Client: The target is an SCP domain-containing protein from Chenopodium quinoa: MSSYAYESRTYSYSPPYHGSPHISPAQPTSDIDLYMKVQNDARNVVGVPPLSWDNRLAAYAQWWANQRPYDCALQHSRGPYGENIFWGSGGSDWSPAFAAQYWVDEKKWYDYNSNSCAYGKDCGHYTQIVWKSSTRVGCAKVVCYNGRGVFITCNYDPPGNYIGSRPY

The starting nanobody, numbered sequentially along its chain, is: QVQLQESGGGLVQPGGSLRLSCAASGLIFDSDIMSWYRQAPGKERELVATTSPSGIVTQYADSVKGRFTISRDNAKNTVSLQMNSLKPEDTAVYYCNLNVNPLGRKGAYWGQGTQVTVSS

Predicted complex (target, then binder):
Amino acid sequence: MSSYAYESRTYSYSPPYHGSPHISPAQPTSDIDLYMKVQNDARNVVGVPPLSWDNRLAAYAQWWANQRPYDCALQHSRGPYGENIFWGSGGSDWSPAFAAQYWVDEKKWYDYNSNSCAYGKDCGHYTQIVWKSSTRVGCAKVVCYNGRGVFITCNYDPPGNYIGSRPY
Amino acid sequence: QVQLQESGGGLVQPGGSLRLSCAASGLIFDSDIMSWYRQAPGKERELVATTSPSGIVTQYADSVKGRFTISRDNAKNTVSLQMNSLKPEDTAVYYCNLNVNPLGRKGAYWGQGTQVTVSS
Repeated sequence: MSSYAYESRTYSYSPPYHGSPHISPAQPTSDIDLYMKVQNDARNVVGVPPLSWDNRLAAYAQWWANQRPYDCALQHSRGPYGENIFWGSGGSDWSPAFAAQYWVDEKKWYDYNSNSCAYGKDCGHYTQIVWKSSTRVGCAKVVCYNGRGVFITCNYDPPGNYIGSRPY
Repeated sequence: QVQLQESGGGLVQPGGSLRLSCAASGLIFDSDIMSWYRQAPGKERELVATTSPSGIVTQYADSVKGRFTISRDNAKNTVSLQMNSLKPEDTAVYYCNLNVNPLGRKGAYWGQGTQVTVSS
């Protein structure tokens, strides 16, 4: 019983974020660099300015990740931000860099000229990462209970992936 | 239905090499994470190596870094593990693992395992 990560292209309304940042402190500096380098390298390749880390987005991501330890479900928070989520099966400490690269790898199936994704594939994680008008990102990771895996989420503000618009 | 078949295990002397292979059939292979895990007698299963769908990013357990190399051939729906400089502590059953999500269907699949024995 396992899943993989992807982000919905449809932005939907959900109740406002009402929680405080989770009890965990800000993520270690090395983790921030692991999230950021892969994503900003992808943005640099297409000539888009880098994302900046945002502690408020990270606190939101941490709050959502902390709702997942019991089921480890690959489920969007449905908040006001763009969102990329990842699940990796138990028995591994899946790294932020791996999750970010997993999302960027969708570039293989994305065709910029037609602004479309190959049939049967998902490209929305990649397009959110390179979304030019998204300027800030915050991410979090939780190791789930009972070997259920690792859940990683990143939130982007302003959100990207507007239907019909090019990422850059 | 996805099916995974490992091969290439066997008995080898310390310092030797083996190449494990895993053939995947069924769902589209190149859209998902492939990994090798191992389980020694009396121990929990542990991740050995994993590769992103494109094969561009790899991740290794600290105990095998520099000695093992994971690779995938998406055209043949295979993933391989080249194991060099084998040590007795590498003795385990090695399992292929595939996460799949074709068209939004989630799943994780395991092979039957192949025994690797490193004996001095």

Consultant: Every structure and outcome here is a computed prediction, with no laboratory measurement behind it.

Client: What does Pro102Arg do in the binder's CDR3?

Consultant: Pro102 has no reliable contacts, since the starting design cannot be placed with confidence. The swap is predicted to improve binding greatly, giving a new incumbent. Arg102 only grazes the target's Leu74, Tyr102 and Asp122, so removing proline's backbone constraint may matter more than adding charge.

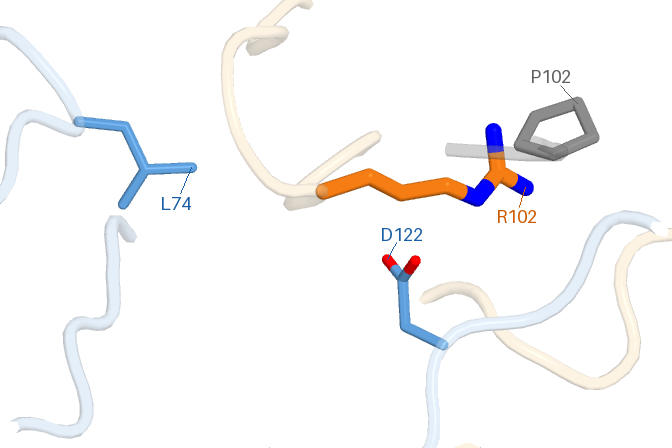
Pro102Arg near target Leu74 and Asp122, with the old binder overlaid on the new pose, the old side chain gray, the new one orange and target residues blue. These views use one predicted model apiece and draw its polar contacts as dashes; only those that persist from model to model count as bonds in the text.

Client: And Leu103Ala, next door?

Consultant: Leu103 brushes the target's His76 and Asp122. The swap is computed to be neutral, so leucine stays. Alanine hydrogen-bonds to Asp122 through its backbone, which needs no large side chain.

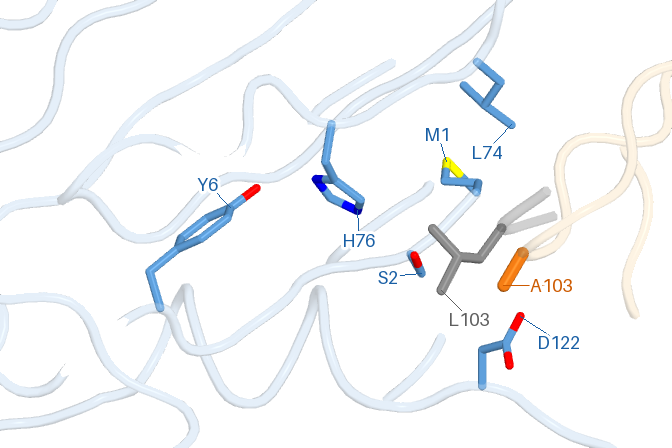
Leu103Ala near target Leu74, His76 and Asp122.

Client: What about Val57Gly with Leu103Gly?

Consultant: Val57, in CDR2, rests against the target's Phe98 and Gln101, while Leu103 makes those light contacts. This variant underperforms badly in silico and has no dependable pose. Lost packing or looser loops could be responsible, but the swaps cannot be separated.

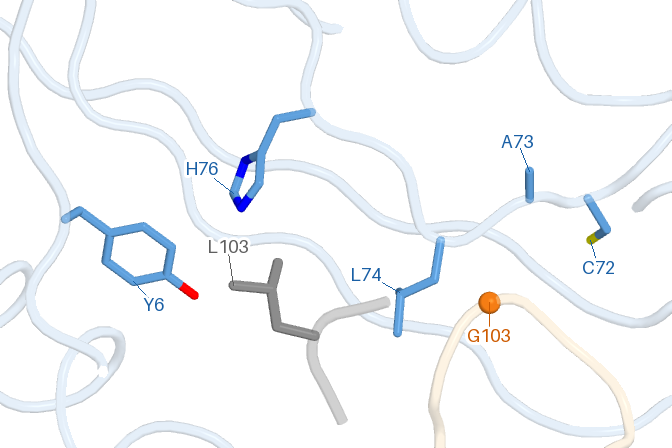
Leu103Gly, overlaid on the earlier pose, near target Ala73, Leu74 and His76.

Client: How does Ile33Pro fare in CDR1?

Consultant: Ile33 nestles among the target's Phe86, Trp94, Phe98 and Tyr102. Proline is predicted to impair binding. It loses Phe86, and although new contacts appear elsewhere, it probably fills this aromatic cluster less well.

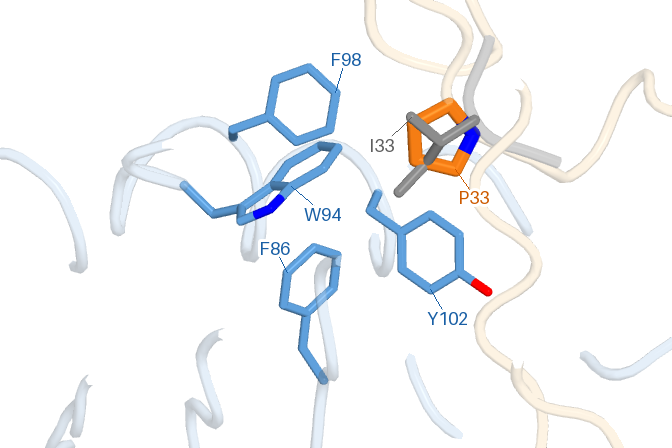
Ile33Pro among target Phe86, Trp94, Phe98 and Tyr102.

Client: What about Lys106Leu in CDR3?

Consultant: Lys106 lies against the target's Ala73, Leu74 and Trp87. The swap is computed to be unfavorable. Leucine loses Ala73, and the binder's Ser31 and Asn101 lose contacts with target Lys121 and Phe86, respectively. Lysine's longer reach may help seat the loop.

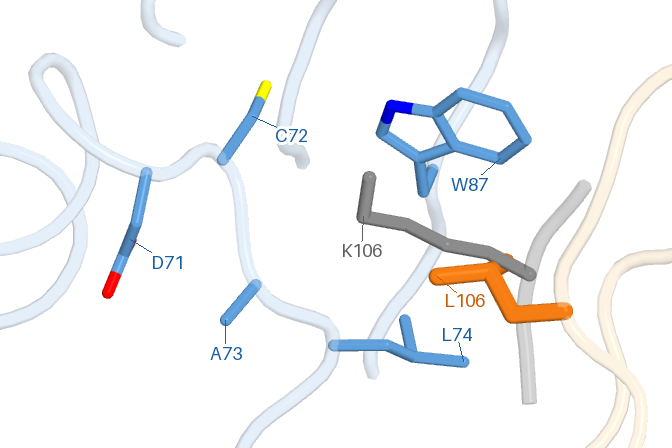
Lys106Leu beside target Ala73, Leu74 and Trp87.

Client: And Gly107Leu?

Consultant: Gly107 skims the target's Trp87. Predicted binding is essentially unchanged, and glycine stays. Leucine also only skims that ring, so its bulk apparently finds little use.

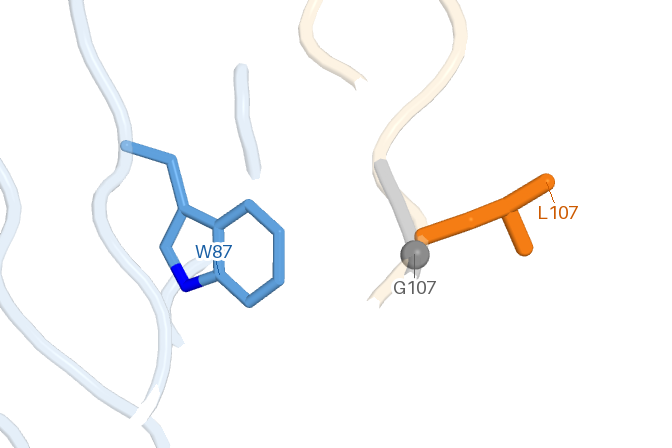
Gly107Leu near target Trp87.

Client: What does Ile56Phe do in CDR2?

Consultant: Ile56 leans on the target's Gln101. The variant performs about like the incumbent in silico and is not kept. Phenylalanine makes no lasting contact, suggesting that this packing is dispensable.

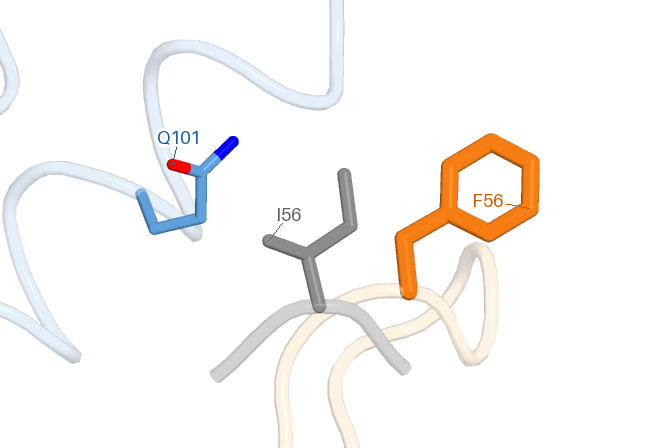
Ile56Phe near target Gln101.

Client: How about Gln59Asn with Arg102Ile?

Consultant: Gln59, in CDR2, hydrogen-bonds to the target's backbone at Asp93 and Ser95, and to the Ser95 side chain. Arg102 grazes target Leu74, Tyr102 and Asp122. The pair is computed to be strongly unfavorable, leaving no trustworthy pose. Asparagine may be too short, or branched isoleucine may constrain CDR3, but neither swap is isolated.

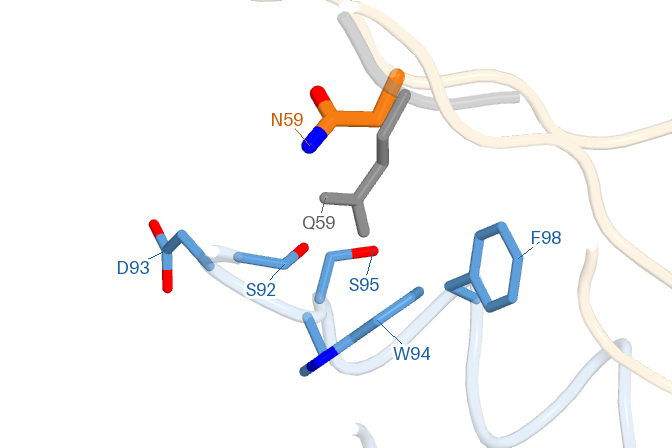
Gln59Asn near target Asp93, Trp94 and Ser95.

Client: And Thr51Ala?

Consultant: Thr51 has only a glancing contact with the target's Phe98. The swap is computed to make little difference, so threonine remains. Alanine touches just as lightly, and this side chain seems to contribute little.

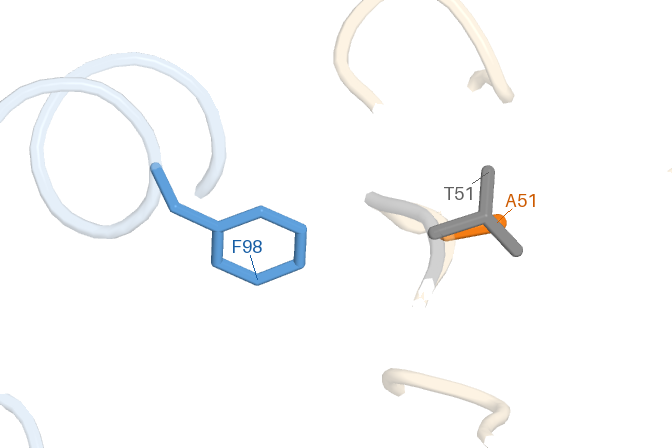
Thr51Ala near target Phe98.

Client: What happens with Val100Ile and Asn101Ile together?

Consultant: Val100 brushes the target's Trp87. Asn101 sits against target Phe86, Trp87 and Tyr102, hydrogen-bonding to Trp87's backbone and, through its own backbone, to Tyr102. The variant outperforms in silico and becomes the incumbent. Ile100 has no persistent contact, while Ile101 gives up the Trp87 bond, keeps the rest and adds target Leu74. A nonpolar side chain plausibly suits this greasy patch, though credit belongs to the pair.

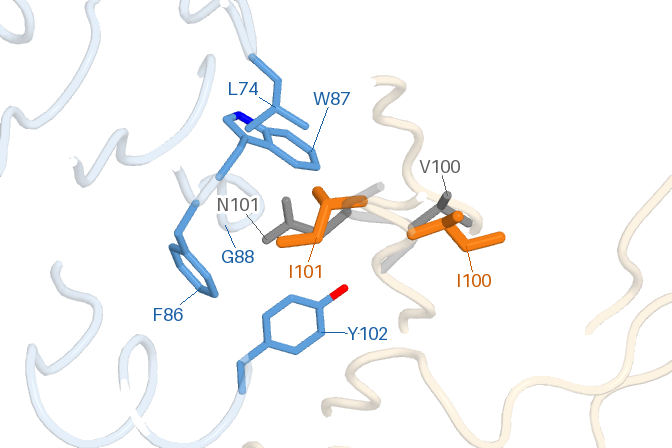
Asn101Ile and Val100Ile with target Leu74, Phe86, Trp87 and Tyr102.

Client: What about Leu103Tyr?

Consultant: Leu103 now forms a backbone hydrogen bond to the target's Asp122. Tyrosine is predicted to impair binding severely. It keeps that bond, packs against Asp122 and adds a hydrogen bond to target Gly120's backbone, so the contacts do not explain the result.

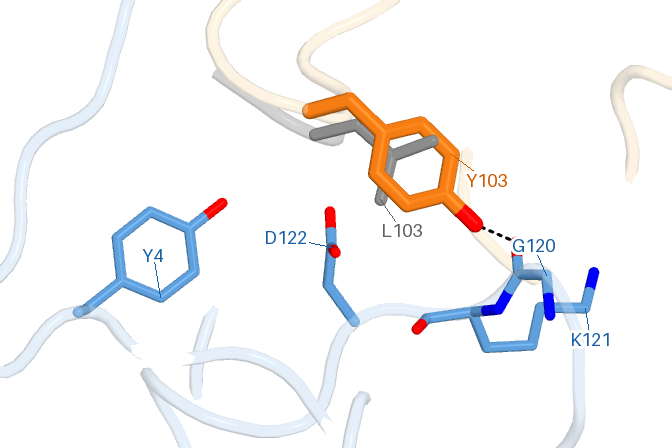
Leu103Tyr beside target Gly120, Lys121 and Asp122.

Client: And Leu103Tyr combined with Ala108Asn?

Consultant: Leu103 has its Asp122 bond, and Ala108 lightly touches the target's Trp87 and Ser89. The combination is computed to be highly unfavorable, and its placement is uncertain. Tyrosine alone already fares badly, so asparagine's own effect is unclear.

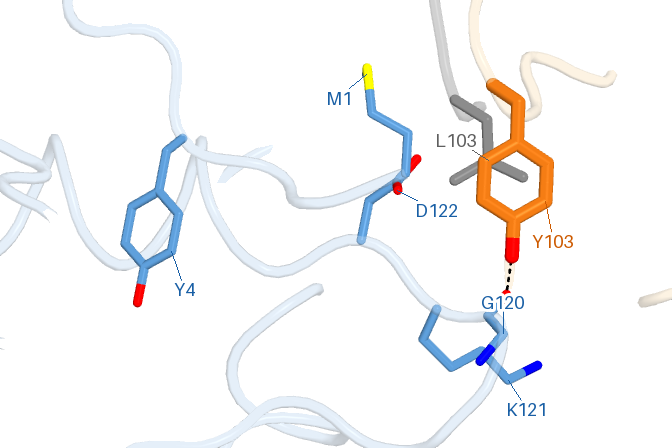
Leu103Tyr in the double variant, near target Gly120, Lys121 and Asp122.

Client: What does Ser52Thr do in CDR2?

Consultant: Ser52 packs against the target's Phe98 and hydrogen-bonds to its Asp105. The swap is predicted to improve binding and is carried forward. Threonine keeps both contacts and also reaches target Gln101, probably because it adds a methyl group without giving up the hydroxyl.

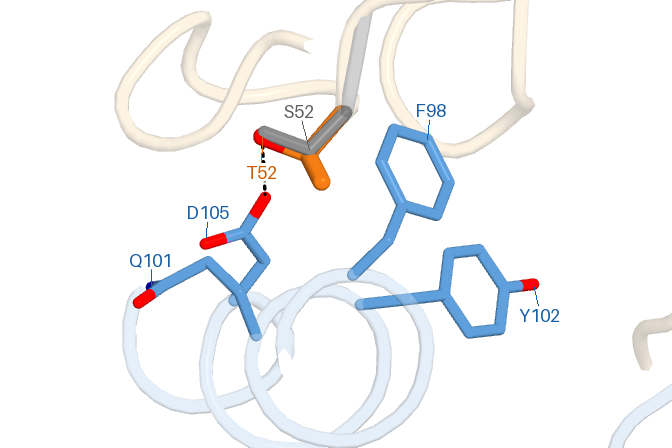
Ser52Thr with target Phe98, Gln101 and Asp105.

Client: How about Asn99Asp with Leu103Ser?

Consultant: Asn99 rests on the target's Trp87 and hydrogen-bonds to its Ser89. Leu103 touches target Gly120 and keeps its Asp122 bond. This variant underperforms by a wide margin in silico. The binder shifts, with Asp99 making no stable contact and Ser103 merely brushing target Leu74. Binder Ile33, Tyr37 and Lys106 also lose contacts, despite new ones with target Tyr102. A charge beside Trp87 may be costly, but either swap could be responsible.

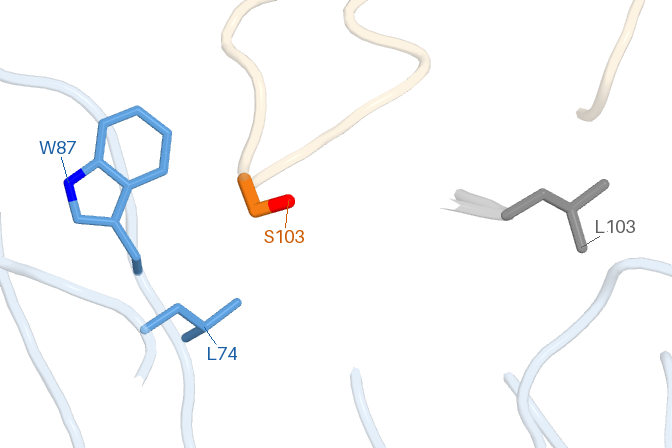
Leu103Ser near target Leu74 and Trp87, with the old binder overlaid on the new pose.

Client: And Val57Met?

Consultant: Val57 sits against the target's Phe98 and Gln101. Methionine is computed to be favorable and joins the incumbent. It keeps both contacts and extends to target Ala97. Covering more of this helix likely outweighs the hydrogen bond that binder Gln59 loses to target Ser95's side chain.

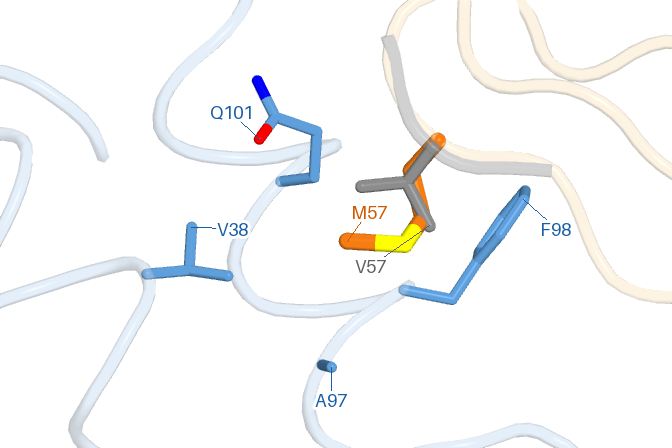
Val57Met with target Ala97, Phe98 and Gln101.

Client: What about Ala108Ser?

Consultant: Ala108 now packs against the target's Trp87. Predicted binding hardly moves, and alanine stays. Serine packs the same way, while binder Gln59 gains a hydrogen bond to target Ser92 with no evident benefit.

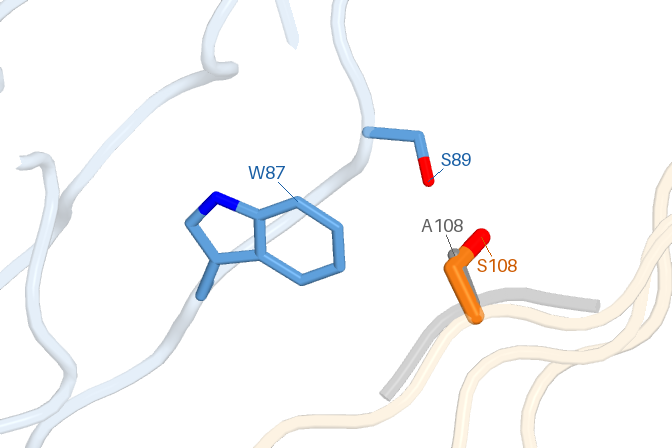
Ala108Ser near target Trp87 and Ser89.

Client: Which design is best overall?

Consultant: The one carrying Ser52Thr, Val57Met, Val100Ile, Asn101Ile and Pro102Arg. It far outperforms the start in silico and has a confidently modelled interface: QVQLQESGGGLVQPGGSLRLSCAASGLIFDSDIMSWYRQAPGKERELVATTTPSGIMTQYADSVKGRFTISRDNAKNTVSLQMNSLKPEDTAVYYCNLNIIRLGRKGAYWGQGTQVTVSS

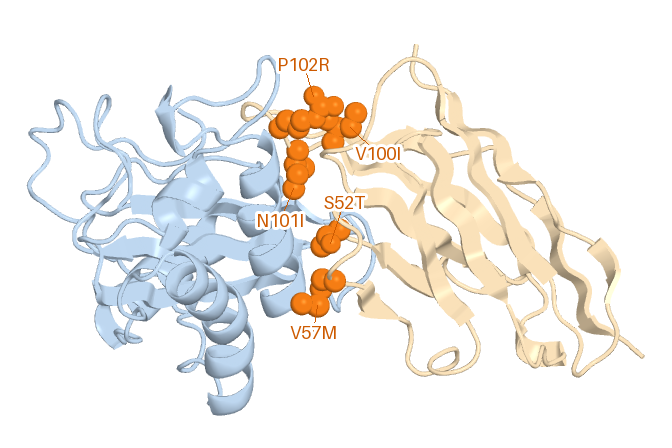
The whole final complex, with the target pale blue, the binder pale orange and side chains that differ from the start as orange spheres.

Client: So what does this target want from a binder?

Consultant: The predictions favor nonpolar packing on its aromatic surface. Binder Ile33 meets target Phe86, Trp94, Phe98 and Tyr102, and binder Ile101, introduced alongside Ile100, covers Leu74, Phe86, Trp87 and Tyr102. Against the target's helix, they favor long, flexible methionine at binder position 57, and threonine at 52, which combines packing with a hydrogen bond to Asp105.

Polar contacts surround this core in the model. Binder Asp30 forms a salt bridge with target Lys121, Ser54 bonds to Asp105, Gln59 to the backbone of Asp93 and Ser95, Asn99 to Ser89, and Lys106 to the backbone of Cys72. Arginine is favored over proline at binder position 102, despite making little direct contact.

The predictions argue against proline at binder position 33, leucine at 106 and tyrosine at 103. The pairs Val57Gly with Leu103Gly, Gln59Asn with Arg102Ile, and Asn99Asp with Leu103Ser are also disfavored. Positions 51, 56, 107 and 108 tolerate the single swaps tried, without predicted gain.